The target is an intracellular proteinase inhibitor BsuPI domain-containing protein from Bacteroidota.

Target sequence: MLLFSSYTVTAQRGYTEFETEDNMMVMYRWQRATFFKKDSDAVLNLRVTNQNETAVNWTYIVGFYEKGILVYQSEKNQLCFKPGQTRRGGLAGLRFSLEGMKQEDTEKEGFAWDFVTFDVEEVDSCN

Starting nanobody, numbered sequentially along the chain: QVQLQESGGGLVQPGGSLRLSCAASGFTLSPSNVGWFRQAPGKEREFVAASRLIRGYTNYADSVKGRFTISTDNAKNTVYLQMNSLNSGDTAVYYCAAGYPSSIPLSREDAYDYWGQGTQVTVSS

Predicted complex (target, then binder):
């Protein structure tokens, strides 16, 4: 029996753990933009959980890299999270793609994504 | 050709301090990920500290938090590991690692493309 099965249940639904920074847990997965079209663009989907005991404003920019060169940078985004809140999906601003980049491109050596900006600010409430 | 050259290792008494340096050539550190690993005799190599330099993220092994600090000098294309309050458990060969931006957690060795030769740190009374 392998020793690798200790991850959270939500991590096994095709999401991979990125890293937790400032108590913001980030999970991600790559999906095709159009499920039925294997040659449709790849989409990075984020699932983010605020593990702070307070509400926070999270400011972020996502980048894609090919062999260390930035080839895509998202707009600067900001989301407010209640304590313990998980957000995901396009309405939340947590889907990213580069026109013409396919799923297989995300699997090539030298491809990566990372945050260009990751800033967490405590706030009283999200309202 | 990419090379990582560690320096600053040596013999130090318990409670002492050392600063390790890792100079990179053939590879620009400022948009990269960097890490420090160590291997004590008879043990597997273990994670010590890492940084995603593009945004200043840092992560430390629990055993070194508060005692070790990773930093960089971009003008010298060099990453540092400041080691304070050293104890015998810190005796090991320390390796510098660097890699292109990656989605792999920096505590994993496969997050890095290039490795230095290692420098010996010995903490003895």

All structures and binding effects described here are predicted by computation, and none has been measured.

Round 1 makes the mutation R52H in the binder's CDR2. R52 rests on the target's F18 and forms salt bridges with its E19 and D114. Where does the variant land relative to the starting design?

Prediction: Far below it. No reliable binding pose emerges, probably because histidine, shorter and mostly uncharged, cannot span those acidic side chains. The starting design remains the incumbent, the best so far.

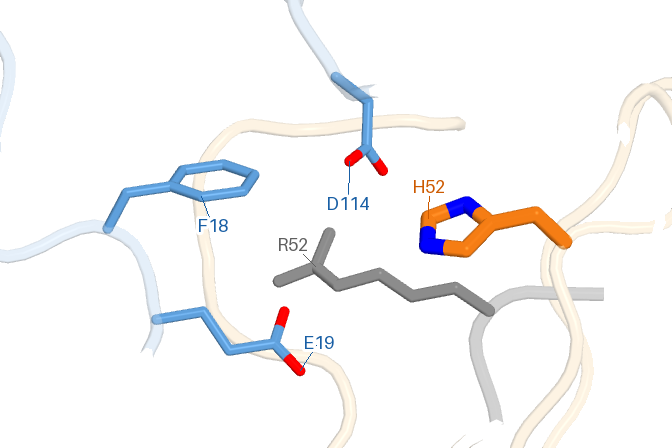
R52H beside the target's F18, E19 and D114, with the old side chain gray, the new one orange and target residues blue. Throughout, dashed lines are the polar contacts of just the one model drawn; the text counts only contacts that most of the models share.

Round 2 tries D110A in CDR3, where the aspartate makes no lasting contact with the target. Is the mutation beneficial, detrimental or neutral?

Prediction: Beneficial. The alanine also stays off the target, but the binder's R55 gains contact with target V116 and T117, while its Y100 loses target K67. Shedding negative charge may help against an acidic site, though the effect seems indirect. D110A is carried forward.

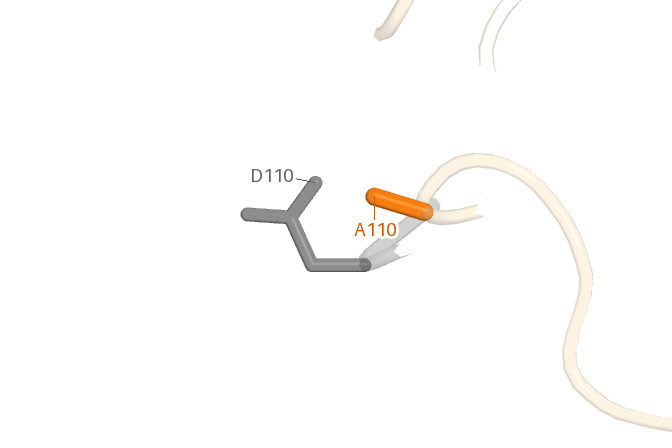
D110A, with no target residue near enough to draw.

Round 3 tests Y100R in CDR3. The tyrosine lies against the target's G68. How does this look for binding?

Prediction: Poor; binding deteriorates. The arginine only grazes target K67 and G68. A positive side chain is probably a bad neighbour for that lysine and covers the glycine less well. Y100 stays.

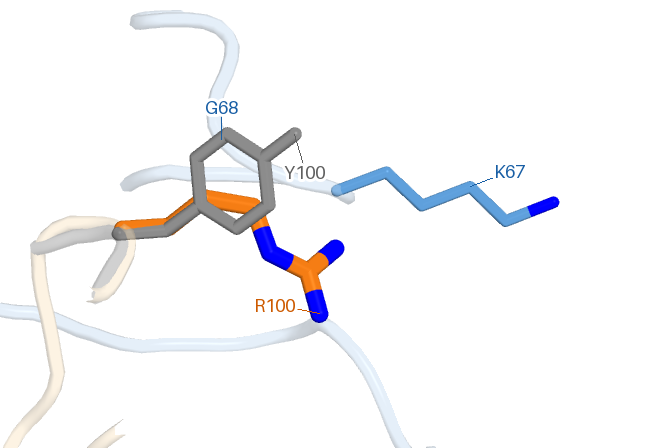
Y100R near the target's K67 and G68.

Round 4 introduces Y112F at a CDR3 position with no persistent target contact. Does the variant show enhanced affinity over the incumbent?

Prediction: Yes, enhanced. The phenylalanine makes no steady contact either, and the binder's R55 lets go of target V116 and T117, so the contacts do not explain the gain. Y112F joins D110A in the incumbent.

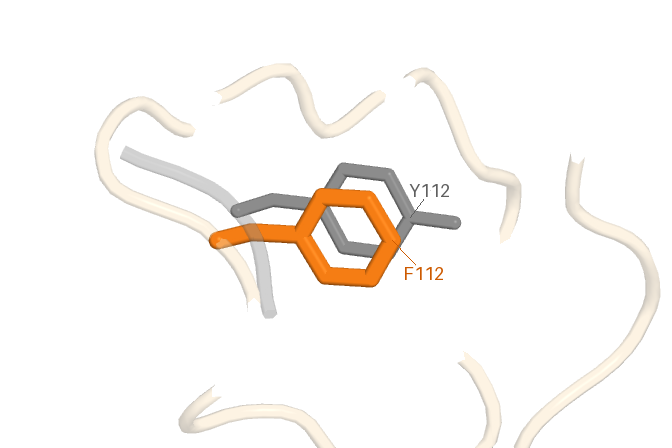
Y112F, with no target residue close enough to show.

Round 5 makes R55D in CDR2. R55 forms salt bridges with the target's E21 and D114, and both leans on target F115 and hydrogen-bonds to its backbone. What verdict would you give?

Prediction: Strongly unfavourable; binding drops sharply. The model finds no dependable pose. Aspartate would presumably repel the acids that arginine attracts, and it cannot donate the hydrogen bond. R55 is retained.

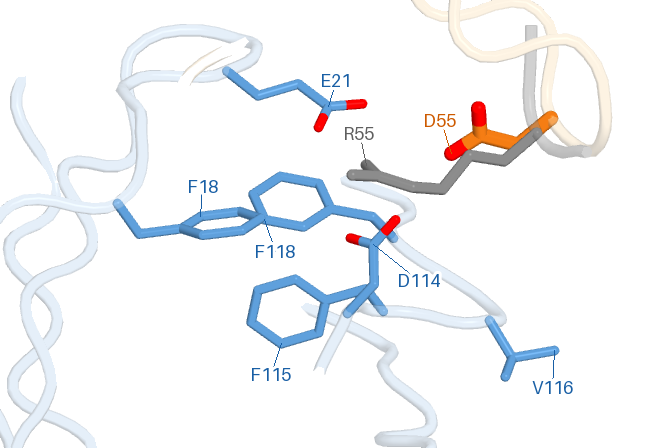
R55D laid onto the earlier pose, among target residues including E21, D114 and F115.

Round 6 tries L106K in CDR3. L106 hydrogen-bonds through its backbone to the target's E19. Where does the variant land relative to the incumbent?

Prediction: Far below it, with no trustworthy pose. Lysine could make the same backbone bond, so that contact does not account for the loss. The leucine may help hold the loop in shape, and it stays.

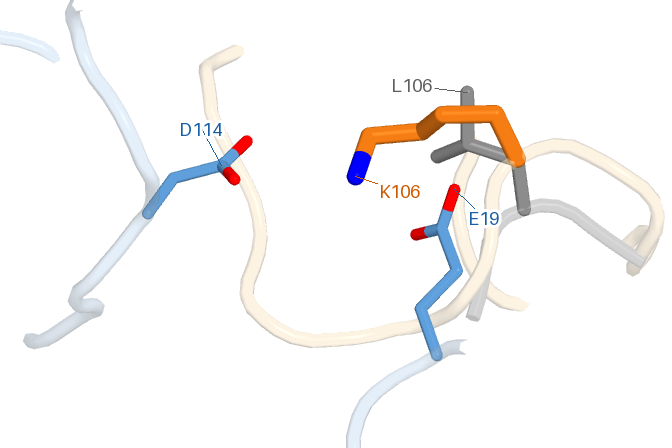
L106K with the target's E19 and D114.

Round 7 tests R52F in CDR2. The arginine lies against the target's F18 and D114 and pairs its charge with E19 and D114. Which label fits: beneficial, detrimental or neutral?

Prediction: Severely detrimental. The complex cannot be placed with confidence. As with histidine, a ring beside target F18 appears to be no substitute for the salt bridges, and R52 remains.

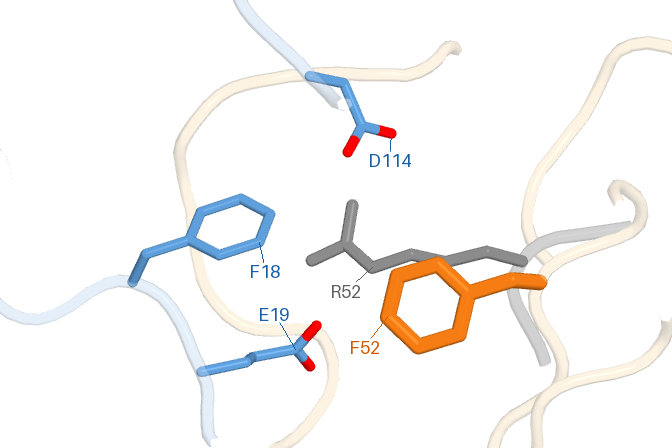
R52F laid onto the earlier pose, beside the target's F18, E19 and D114.

Round 8 introduces S30P in CDR1, where the serine has no stable contact with the target. How does this look for binding?

Prediction: Promising; binding improves. The proline stays clear of the target, but its neighbour L29 now settles against target G68. Proline restricts the backbone and may hold CDR1 in a useful shape. S30P is carried forward.

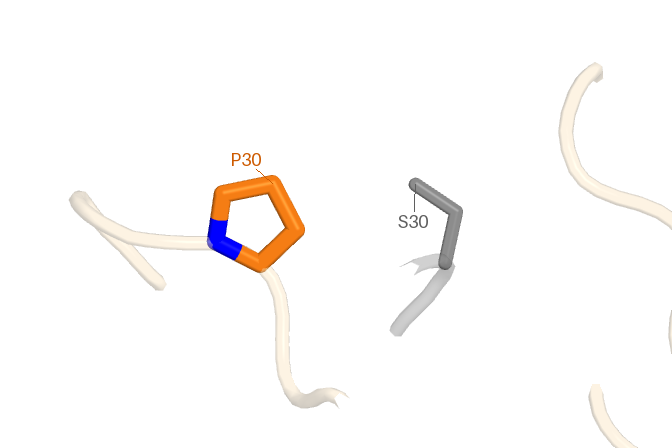
S30P with the old binder laid onto the new pose and no target residue near enough to draw.

Round 9 makes I104S in CDR3. The isoleucine has no regular partner on the target. Is affinity enhanced over the incumbent?

Prediction: No, comparable. The serine just brushes target F18, which suggests that neither side chain contributes much. The incumbent keeps I104.

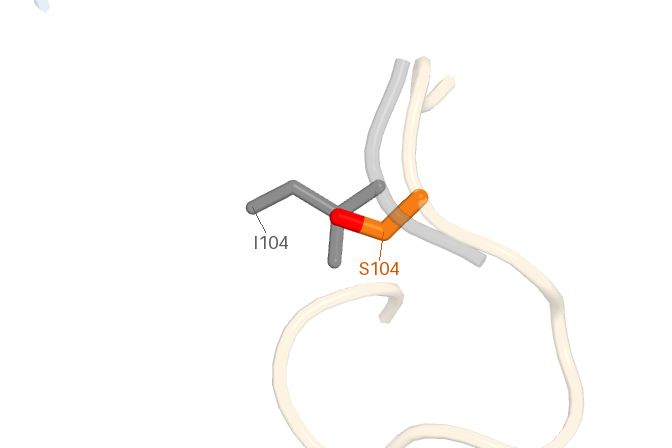
I104S, with no target residue within drawing range.

Round 10 tries Y57F in CDR2. In the incumbent, Y57 sits against the target's E19 and E21. What is the verdict?

Prediction: Neutral; binding is flat. Phenylalanine covers the same glutamates, so the ring seems to matter more than the hydroxyl in this design. Y57 stays.

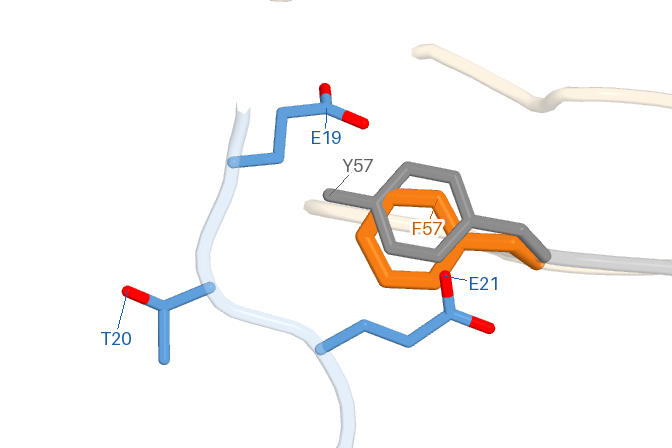
Y57F alongside the target's E19, T20 and E21.

Round 11 tests R52E in CDR2, replacing the arginine that contacts the target's F18 and bridges its E19 and D114. Where does the variant land?

Prediction: Far below the incumbent, without a credible pose. Glutamate would put negative charge between acidic residues. Together with the histidine and phenylalanine results, this suggests that the position needs a long, positive side chain. R52 is kept.

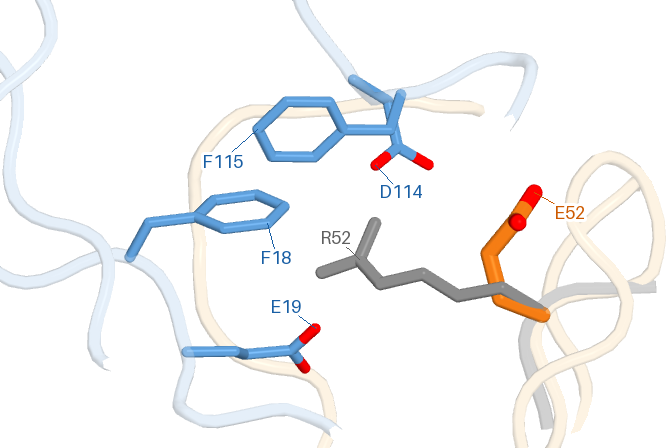
R52E laid onto the earlier pose, near the target's F18, E19, D114 and F115.

Round 12 combines S102D and S107Q in CDR3. S102 skims the target's F18, A112, W113 and D114, while S107 has no consistent contact. Is the pair beneficial, detrimental or neutral?

Prediction: Severely detrimental. D102 keeps only a faint touch on target A112, and Q107 grazes target E19. Repulsion between the new aspartate and target D114 is plausible, but neither mutation is tested alone, so the cause is uncertain. Both serines stay.

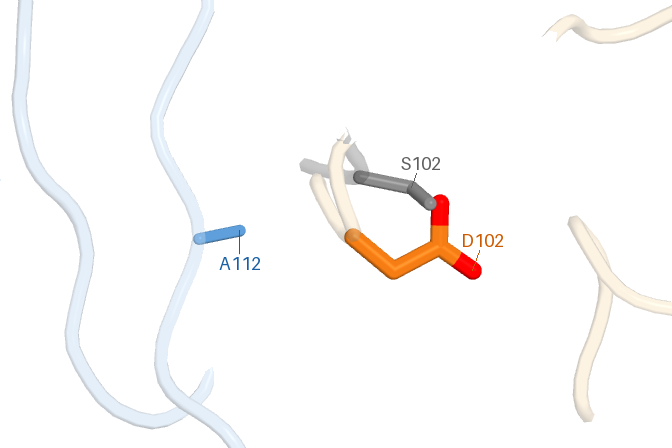
S102D near the target's A112.

Round 13 introduces R108V in CDR3. R108 rests against Y7, in a target loop. How does this look for binding?

Prediction: Unremarkable, with binding about unchanged. Valine loses the contact at no apparent cost, so this arginine is probably peripheral. The incumbent keeps R108.

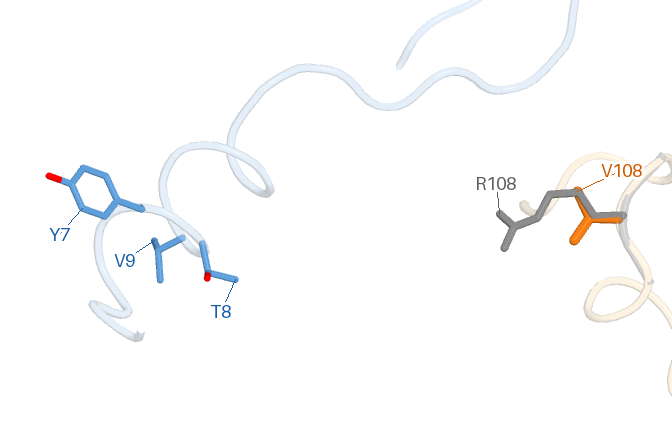
R108V near the target's Y7, T8 and V9.

Round 14 pairs Y100L with S103E in CDR3. Y100 contacts the target's G68, and S103 hydrogen-bonds to the backbone of target W113. Does the variant show enhanced affinity?

Prediction: Yes, enhanced. L100 lies against target K67 and G68. E103 keeps the hydrogen bond, adds a backbone-to-backbone one with W113, and nestles against target F18, Y28, A112 and W113. The binder's Y57 also regains a hydrogen bond to target E19 that it has in the starting design.

Glutamate's longer chain may fill space that serine leaves empty, and leucine may suit the surface by K67 better than a charged arginine. Their separate shares of the gain are unknown, and both are carried forward.

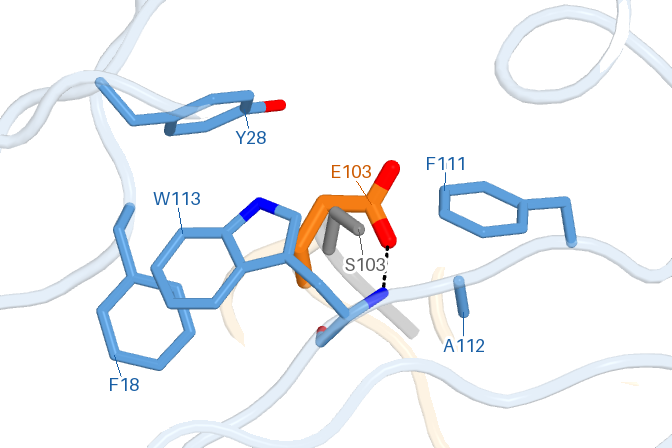
S103E among the target's F18, Y28, F111, A112 and W113.

Round 15 makes P101Y in CDR3. The proline fits against the target's Y65 and G68. What verdict would you give?

Prediction: Strongly unfavourable; binding falls steeply. The tyrosine contacts target A112 instead. The binder's R52 and P105 gain contact with target E19 and E17 respectively, but L29 leaves target G68, and R52 loses its packing and salt bridge with target D114. The bulky ring probably shifts the binder out of its seat, so P101 stays.

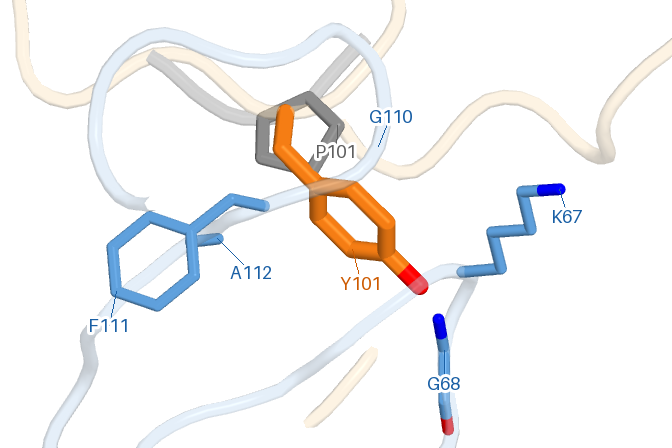
P101Y near the target's K67, G68, F111 and A112, with the old binder laid onto the new pose.

The best design overall comes from round 14. It carries S30P, Y100L, S103E, D110A and Y112F, has a confidently modelled interface, and is predicted to bind far better than the start.

Final sequence: QVQLQESGGGLVQPGGSLRLSCAASGFTLPPSNVGWFRQAPGKEREFVAASRLIRGYTNYADSVKGRFTISTDNAKNTVYLQMNSLNSGDTAVYYCAAGLPSEIPLSREAAFDYWGQGTQVTVSS

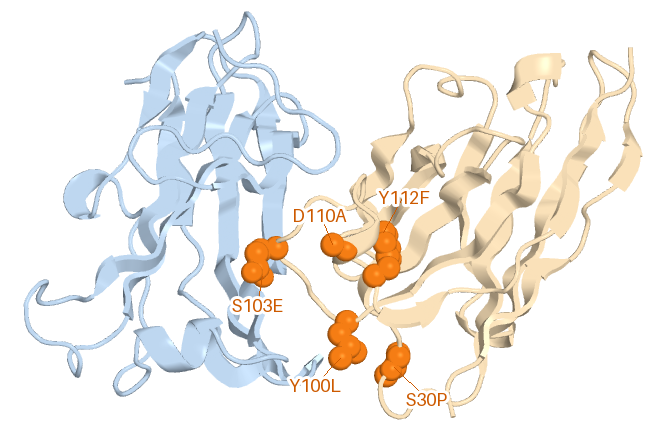
The final complex, with the target pale blue, the binder pale orange and side chains that differ from the start as orange spheres.

Against this target, the predictions favor arginines at binder positions 52 and 55, facing the acidic strand residues E19, E21 and D114, with either tyrosine or phenylalanine at 57. In CDR3 they favor a compact proline at 101 against target Y65 and G68, and leucine at 106. They also favor leucine at 100 together with glutamate at 103, which meet the target's K67 and G68 and its aromatic patch around W113 respectively.

Away from direct contact, P30, A110 and F112 each improve the binder's predicted affinity, while positions 104 and 108 tolerate the smaller residues tried. The changes to avoid are replacing either CDR2 arginine, placing arginine at 100, tyrosine at 101 or lysine at 106, and combining S102D with S107Q.